# Refining a minibinder against maleylpyruvate isomerase

The starting design is a 64-residue, three-helix minibinder that lays its first helix across the GST C-terminal domain of maleylpyruvate isomerase from Ralstonia sp.

Target sequence: DADGRQRVRALAAIVGCDIHPINNRRILEYLRKTFGADEAAINAWCGTWISAGFDAYEALLAVDPKRGRYSFGDTPTLADCYLVPQVESARRFQVDLTPYPLIRAVDAACGELDAFRRAAPAAQPDSA

Starting binder: NIYKHFPDKDIYYTIAILVYMAKENGDEDLLELAFEVFEEYKEEYGEDEEDVKEFYEYLEEILQ

Predicted starting complex, target first:
């Protein structure tokens, strides 16, 4: 329905419009080259913006009466396709996910799905 | 690993999920969305042509 589509797009936009642009490789390289950011500084930068986005995402999940197994209901949607990679990235940048139990539950549920498993970095042919 | 060239670009992982889902479900609309997301990202961020070519080849392999 139209309300569900807007909610899915809003959730996806937190990741795609609010986190991805500011944590994009060209930004991180600029921080490294121009300001001499080391890995700890890069992790702190990424963690700042990931946490801000996850705060909003978690709050939206918490107030949604139609919340189900995934970000919207019991069927995976575009929002989940943006969320799961961002959770993977958050772990790589050592972000504390303790404040985000709903996000963690959705991520775990998505991890059982074939599409998410097959696309995952660990599943790629030369990952070993 | 296809992602070794793009460690900070979760959008490629997002696109790959969409393509796998589209293939699993026979969902042509979802497949179209996946490639629209890819094209928008390329236009917005000016990605390296070789990285784009490599990822496109990966997506085509999924669809075979």
């Amino acid at each position: 329905d139209a309300d569900g589509r807007q909610r899915v797009r809003a959730l996806a936009a937190i990741v795609g419009c609010d986190i991805h642009p500011i944590n994009n490789r060209r930004i991180l390289e600029y921080l490294r080259k121009t300001f001499g950011a080391d890995e700890a500084a890069i992790n702190a930068w990424c963690g700042t913006w990931i946490s801000a986005g996850f705060d909003a995402y978690e709050a939206l999940l918490a107030v949604d009466p139609k919340r189900g197994r995934y970000s919207f209901g019991d069927t995976p949607t575009l929002a989940d396709c943006y969320l799961v990679p961002q959770v993977e990235s958050a772990r790589r940048f050592q972000v504390d996910l303790t404040p985000y139990p709903l996000i963690r539950a959705v991520d775990a549920a998505c991890g059982e799905l074939d599409a998410f498993r097959r696309a995952a970095p660990a599943a790629q042919p030369d990952s070993a | 690993n296809i992602y070794k060239h793009f460690p900070d670009k979760d959008i490629y992982y997002t696109i790959a999920i969409l393509v796998y889902m589209a293939k699993e479900n026979g969902d042509e609309d979802l497949l179209e969305l996946a490639f629209e997301v890819f094209e928008e990202y390329k236009e917005e961020y000016g990605e390296d042509e070789e990285d784009v070519k490599e990822f496109y080849e990966y997506l085509e392999e999924i669809l075979q």

Binder helix 1 runs from D10, near target H20 and R92, across target C81, P85 and A119, to E24, near target D114. The binder's N-terminal loop reaches target P121 and Q124, while helices 2 and 3 add peripheral contacts. All structures and effects on binding described here come from computation, not experiment. Each round makes substitutions in the current lead, the best binder so far.

## Round 1: I11->L + A16->V

Binder I11 rests against target H20 and Y82, while A16 only grazes target A119. The pair is predicted to leave binding essentially unchanged, so the starting design remains the lead.

L11 keeps target H20 but loses Y82, and V16 reaches target A119. These small hydrophobic changes may offset each other, or neither may matter much.

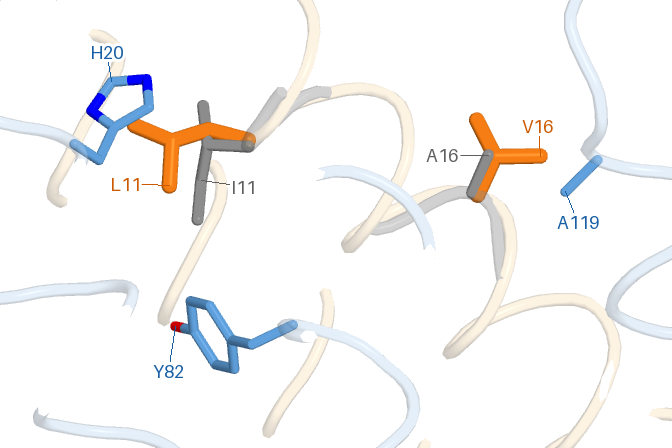
I11->L + A16->V near target H20, Y82 and A119, with old side chains gray, new ones orange and target residues blue. Only one of the repeated predictions is pictured each time, with dashes for its possible hydrogen bonds; some don't hold up in repeat predictions, and the text doesn't count them.

## Round 2: Y20->M + Y41->F

Binder Y20 covers target A115, R118 and A119, and Y41 in helix 2 brushes target N24. The calculation disfavors this variant, and it is dropped.

M20 keeps the same neighbors, F41 has no steady contact, and binder E24 loses its hydrogen bond to the target A115 backbone. A flexible methionine may cover this patch less well than a ring, though either substitution could be responsible.

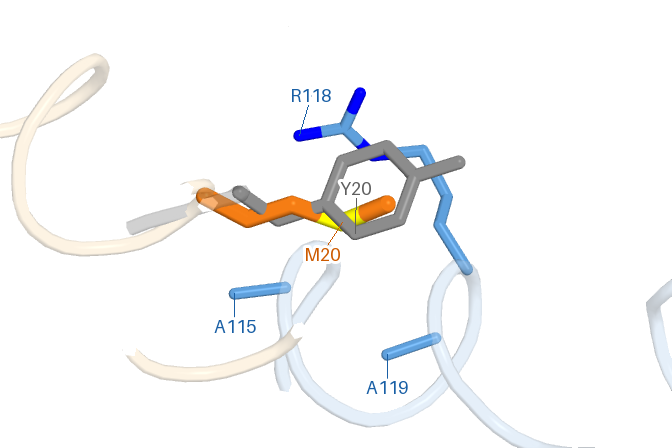
Y20->M beside target A115, R118 and A119.

## Round 3: D10->P

Near the start of helix 1, binder D10 touches target H20 and P85, hydrogen-bonds to Q86 and S89, and forms a salt bridge with R92. Proline is predicted to improve binding greatly, and this variant becomes the lead.

P10 keeps only the contacts with target H20 and P85, but binder F6 now settles against target E88, S89 and R92. Proline suits a helix's first turn and may help position the preceding loop. It also avoids the cost of stripping water from a carboxylate, which the polar contacts may not have repaid.

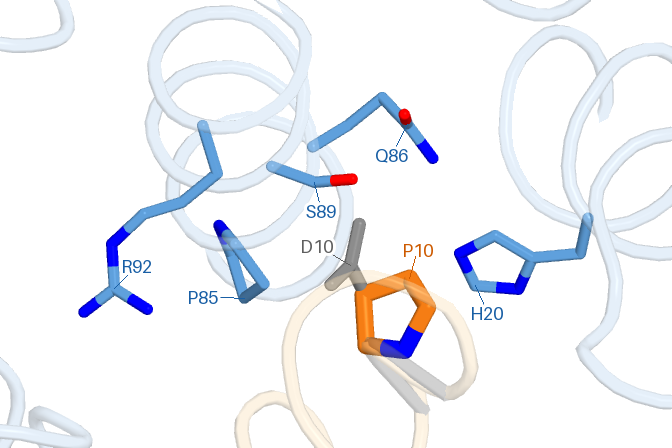
D10->P among target H20, P85, Q86, S89 and R92.

## Round 4: Y13->W + E44->L

Binder Y13 lies against target P85, A119, A120 and P121 and hydrogen-bonds to the F116 backbone. In helix 2, the backbone of E44 bonds to target R26. The variant is expected to be a stronger binder, so both substitutions join P10 in the lead.

W13 gives up the hydrogen bond, keeps the nonpolar contacts and adds target E88, while L44 hardly meets target R26. The larger ring plausibly fills its site better, but the two substitutions cannot be credited separately.

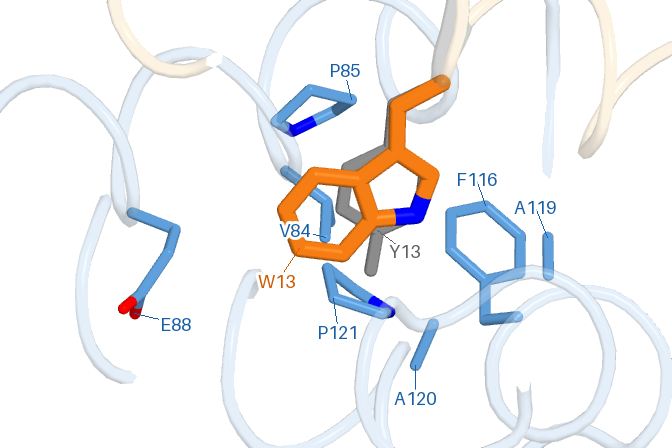
Y13->W with target P85, E88, F116, A119, A120 and P121.

## Round 5: P10->Y + T14->K

Binder P10 sits against target H20 and P85. T14 touches target C81 and Y82 and hydrogen-bonds to the C81 backbone. Together, the substitutions are predicted to impair binding and are not kept.

Y10 leaves target H20 and extends to E88, S89 and R92, where it may crowd binder F6. K14 retains only target Y82. Both positions may suit compact side chains.

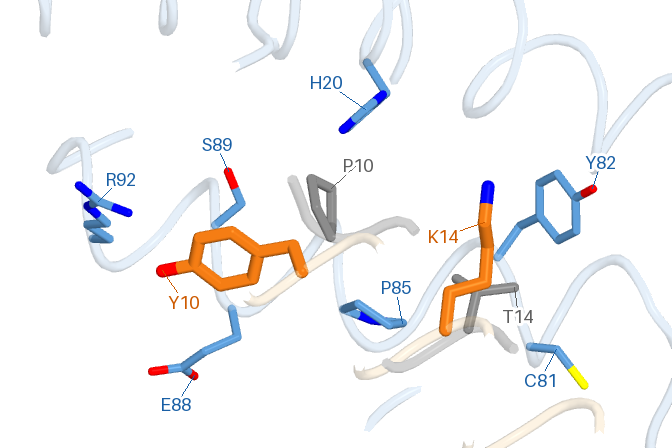
P10->Y + T14->K near target H20, C81, Y82, P85 and R92.

## Round 6: Y3->R + Y41->F

Binder Y3 leans on target P121 and Q124 and hydrogen-bonds to the A119 backbone. In the current lead, Y41 bonds to target N24. A much weaker binder is expected, and the lead stands.

R3 forms hydrogen bonds with target Q124 and the R118 backbone, plus a salt bridge with D126, but abandons P121. F41 lacks the hydroxyl needed to bond to target N24. The new polar contacts apparently cannot replace what the tyrosines provide.

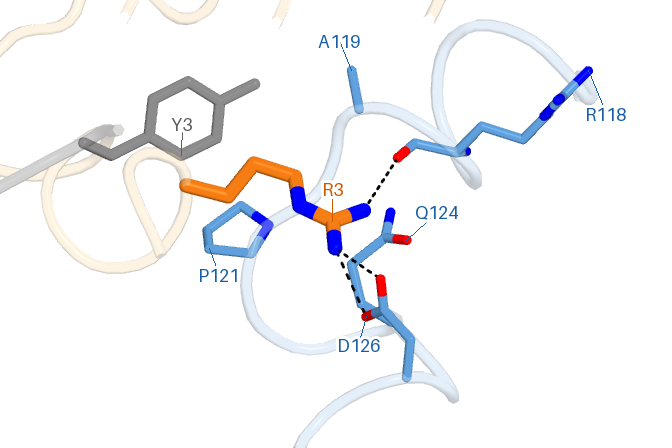
Y3->R near target R118, A119, P121, Q124 and D126, with the old binder laid onto the new pose.

## Round 7: P7->E + L33->E

Binder P7 nestles against target S89, R92 and F93, with a backbone hydrogen bond to S89. L33 in helix 2 touches target L78. The pair is predicted to diminish binding sharply and is discarded.

E7 makes only a backbone hydrogen bond to target R92, and E33 scarcely reaches target L78. Both substitutions put charge where nonpolar surfaces met, a likely source of the penalty.

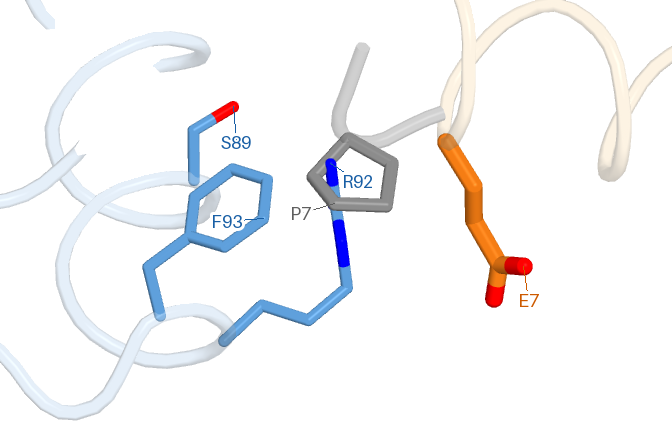
P7->E beside target S89, R92 and F93.

## Round 8: F6->V

In the binder's loop, F6 lies across target E88, S89 and R92. Valine is disfavored by the calculation, so F6 stays.

V6 contacts only target R92, and binder Y3 and H5 lose their hydrogen bonds to target A119 and R25, respectively. Valine is hydrophobic but probably too small to span this surface and steady the loop.

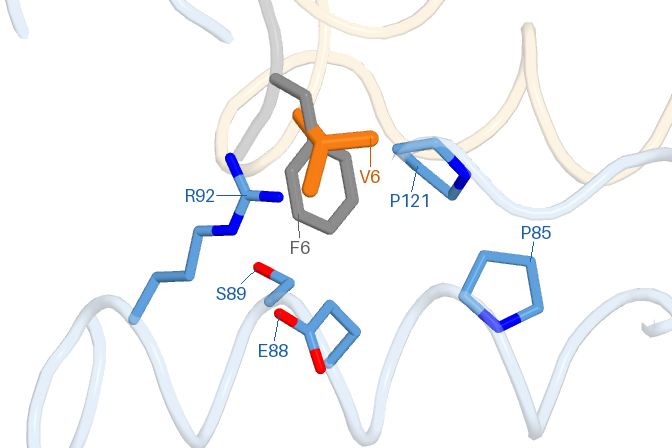
F6->V near target P85, E88, S89 and R92.

## Round 9: P7->I + P10->L

Binder P7 meets target S89, R92 and F93, and P10 meets target H20 and P85. Replacing both is predicted to impair binding severely, so the prolines remain.

I7 touches target R92 and P121 but leaves S89 and F93. L10 adds target Q86 and S89, while binder I2 and Y3 shift toward target D126. Nonpolar character alone seems insufficient, perhaps because the loop needs proline's constrained backbone.

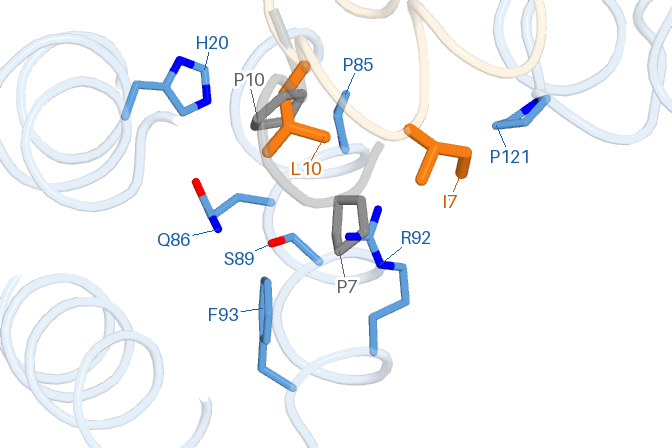
P7->I + P10->L among target H20, P85, S89, R92, F93 and P121.

## Round 10: M21->I + Y58->T

Binder M21 reaches among target P76, C81, A115 and F116. Y58 in helix 3 touches and hydrogen-bonds to target Q124. This variant is expected to be a far weaker binder and is set aside.

I21 only skims target C81, A115 and F116, and T58 has no lasting contact. Both replacements are shorter, so lost reach at either site could explain the result.

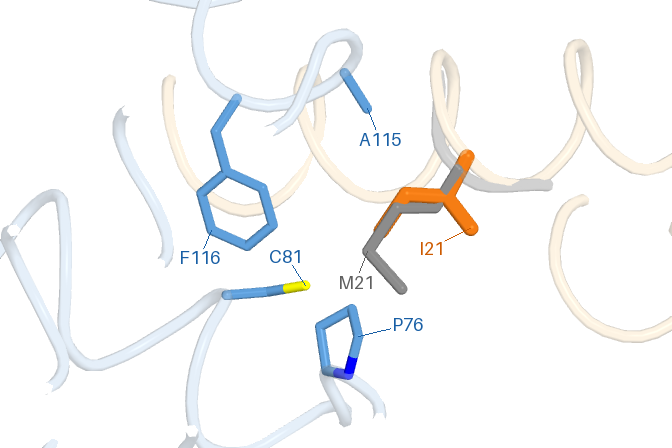
M21->I facing target P76, C81, A115 and F116.

## Round 11: F6->E

The ring of binder F6 covers target E88, S89 and R92. With glutamate here, binding is predicted to diminish, and the lead is unchanged.

E6 leaves that surface to form a salt bridge with target R25, which binder H5 no longer contacts. As with valine, the loss of broad aromatic coverage is the likely cost.

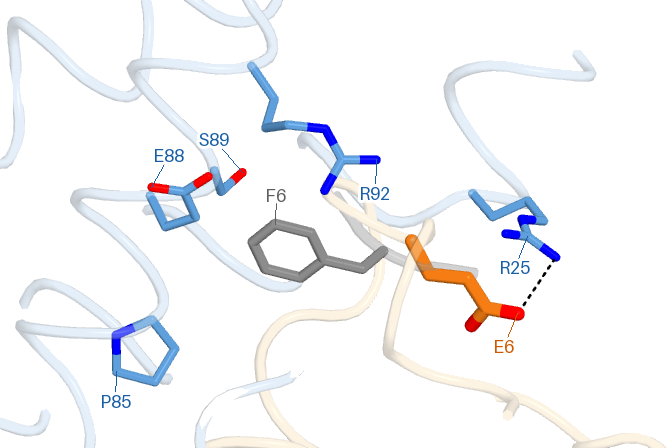
F6->E with target R25, E88, S89 and R92.

## Round 12: Y3->V + E24->Q

Binder Y3 contacts target P121 and Q124 and bonds to the A119 backbone. E24 touches target A115 and bonds to its backbone, but lies near the like charge of D114. The calculation disfavors the combination, and neither substitution is kept.

V3 retains target P121 and Q124 without the hydrogen bond, while Q24 bonds to target D114. Any relief of charge repulsion seems to be outweighed by losing the tyrosine.

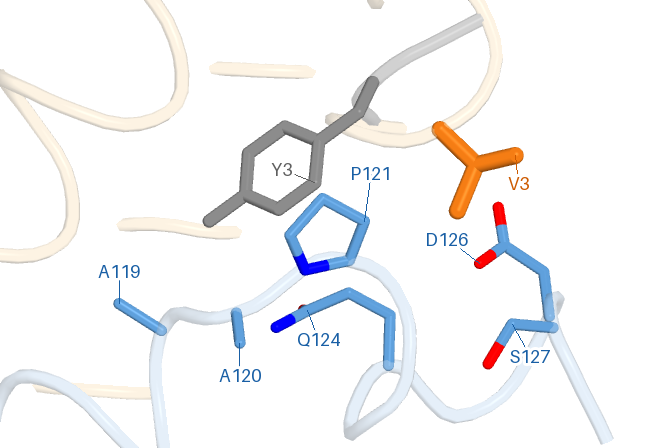
Y3->V near target A119, P121, Q124 and D126.

## Round 13: I17->L

In the middle of helix 1, binder I17 faces target C81, P85, F116 and A119. Leucine is predicted to have no appreciable effect on binding, so I17 stays.

L17 touches the same residues, although binder M21 trades target A115 for T77. The site appears to accept either branching pattern.

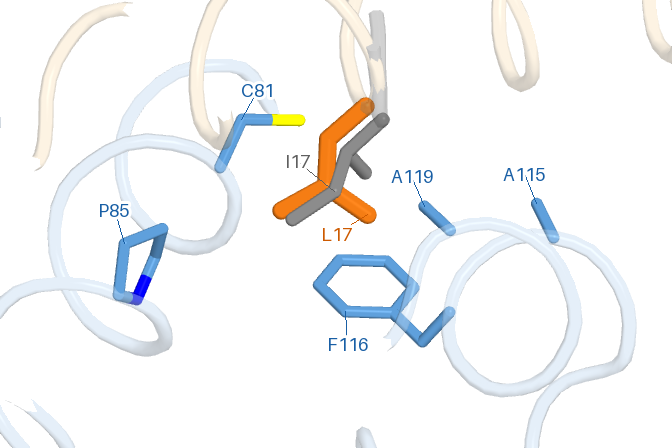
I17->L among target C81, P85, F116 and A119.

## Round 14: I17->S

Binder I17, with its contacts to target C81, P85, F116 and A119, now gives way to a small polar residue. The variant is expected to bind about as well as the lead and does not replace it.

S17 touches only target C81. Binder F6 and W13 gain target P85 and V84, respectively, which might compensate, but the contacts do not clearly explain this tolerance.

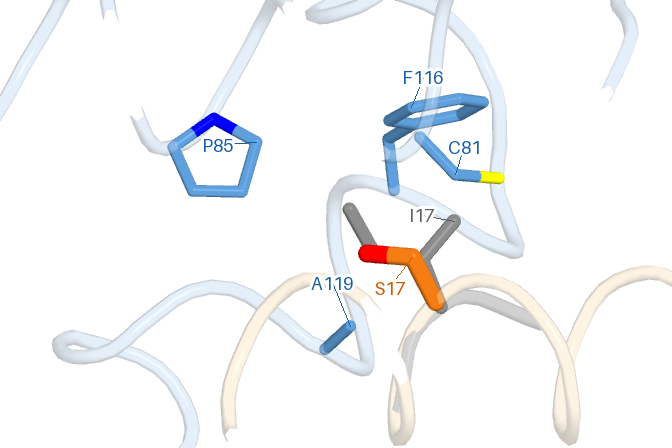
I17->S facing target C81, P85, F116 and A119.

## Round 15: Y3->V

This time binder Y3, which bonds to the target A119 backbone and rests on P121 and Q124, changes alone. The substitution is predicted to impair binding and is dropped.

V3 touches target P121, Q124, D126 and S127, but the hydrogen bond is gone and binder H5 shifts at target R25. This substitution could by itself account for round 12. Tyrosine's ring and hydroxyl probably anchor the loop in a way that valine and arginine cannot.

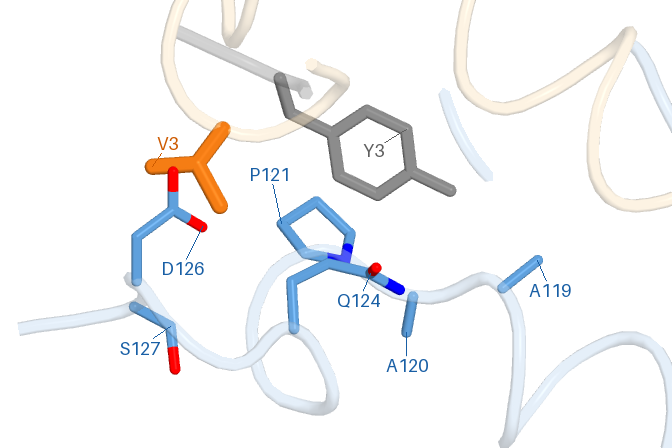
Y3->V beside target A119, P121, Q124, D126 and S127.

## Round 16: F6->K + W13->Q

Binder F6 spans target E88, S89 and R92, and W13 spans target P85, E88 and A119 through P121. The calculation strongly disfavors this pair, so both rings stay.

K6 merely brushes target R25, and Q13 loses target E88 and A120. Flexible polar chains probably cover these surfaces poorly, though each substitution's share of the loss is unknown.

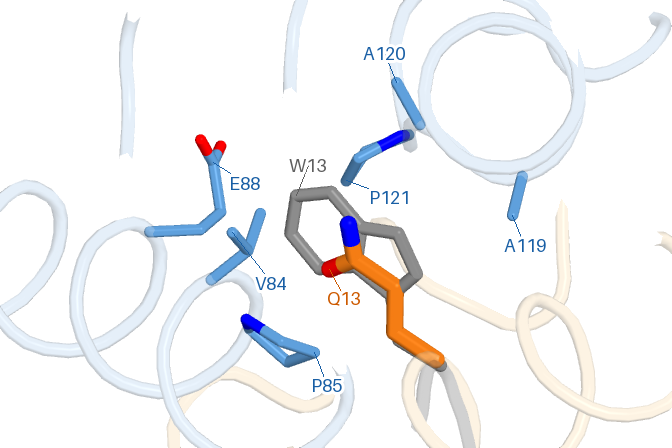
W13->Q near target P85, E88, A119, A120 and P121.

## Round 17: E24->Q

Binder E24 bonds to the target A115 backbone, close to the negatively charged D114. On its own, glutamine is predicted neither to boost nor to diminish binding, and the lead keeps E24.

Q24 still touches target A115 but hydrogen-bonds to D114 instead. The repulsion may be mild at this edge of the interface, which again points to Y3->V as the liability in round 12.

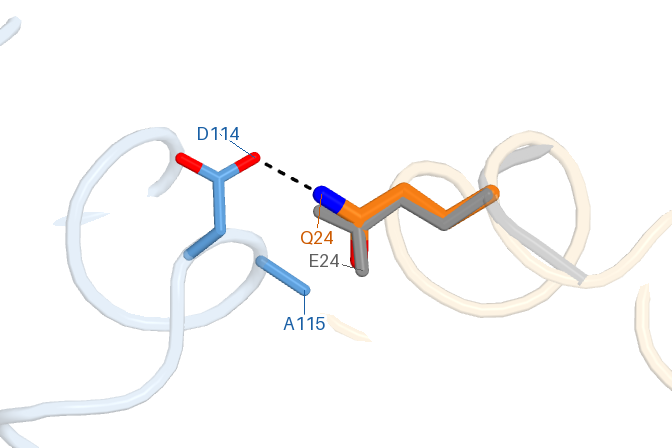
E24->Q beside target D114 and A115.

## Round 18: F6->Y + P7->D

Binder F6 and P7 together cover target E88, S89, R92 and F93. Changing both is expected to give a much weaker binder, and the variant is discarded.

Y6 touches target E88 and P121, and D7 forms a salt bridge with target R92. Neither meets target S89 or F93, and binder D8 loses its backbone bond to target R25. The salt bridge apparently cannot make up for the rearranged loop.

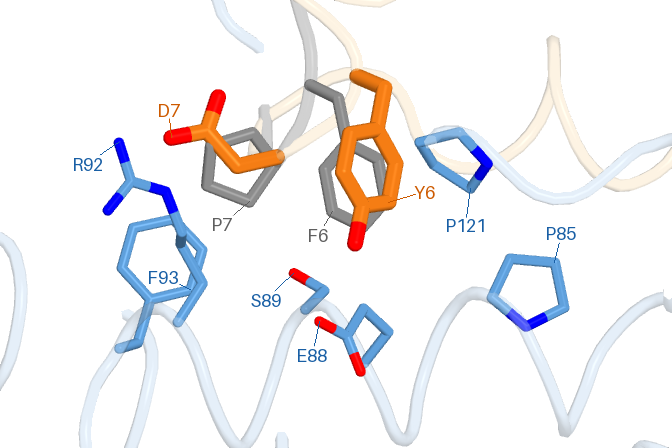
F6->Y + P7->D among target E88, S89, R92, F93 and P121.

## Round 19: P7->S

Binder P7, seated against target S89, R92 and F93, is now replaced alone. Serine is predicted to diminish binding greatly, so P7 stays.

S7 makes only a backbone bond to target R92. Binder Y3 loses its bond to target A119 and moves toward D126, as in rounds 7 and 9. Proline likely both fits the surface and shapes the loop, and its loss could explain much of rounds 7, 9 and 18.

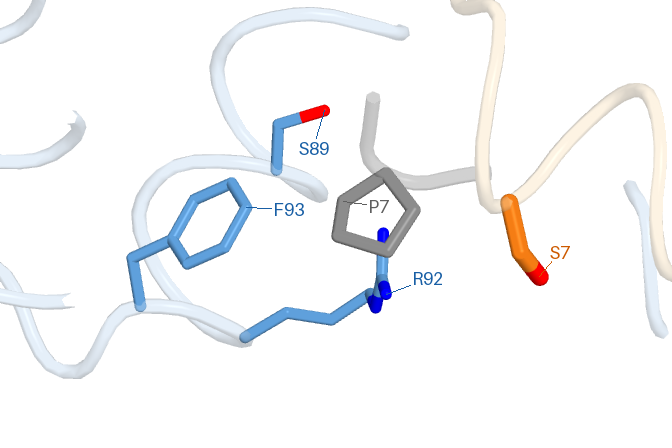
P7->S beside target S89, R92 and F93.

## What this target wants from a binder

The best design is the lead from round 4, carrying D10->P + Y13->W + E44->L. It is expected to be a much stronger binder than the starting design, and its modelled interface is confident.

Final binder: NIYKHFPDKPIYWTIAILVYMAKENGDEDLLELAFEVFEEYKELYGEDEEDVKEFYEYLEEILQ

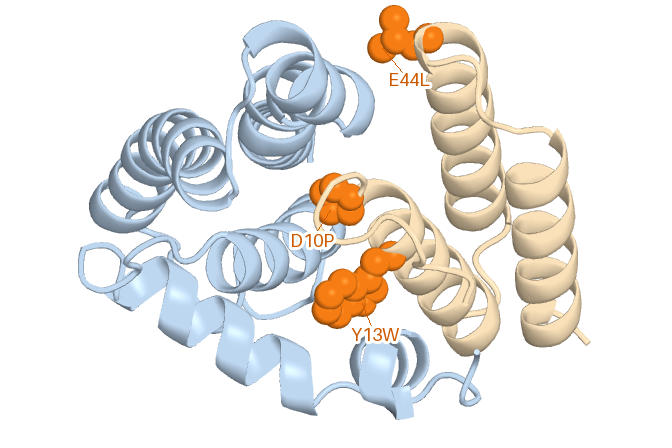
The whole final complex, with the target pale blue, the binder pale orange and side chains that differ from the start as orange spheres.

The predictions favor a well-defined loop leading into helix 1. The clearest preferences are for binder P7 against target S89, R92 and F93, and for P10 rather than aspartate against target H20 and P85. Aromatic side chains are favored at binder position 6, across target E88, S89 and R92, and at position 3, where tyrosine lies on target P121 and bonds to the A119 backbone.

Paired substitutions give less direct support for a large ring at binder position 13, a compact hydrogen-bonding residue at 14, an aromatic at 20 and a long hydrophobic chain at 21. The same caveat applies to binder L33, Y41 and Y58 at the periphery. Binder positions 17 and 24 tolerate the alternatives tried, without predicted gain.

The calculations argue against removing the prolines, shrinking the aromatic anchors or trading close nonpolar contact for charge. New salt bridges to target R25, R92 or D126 rescue none of the variants that make that trade.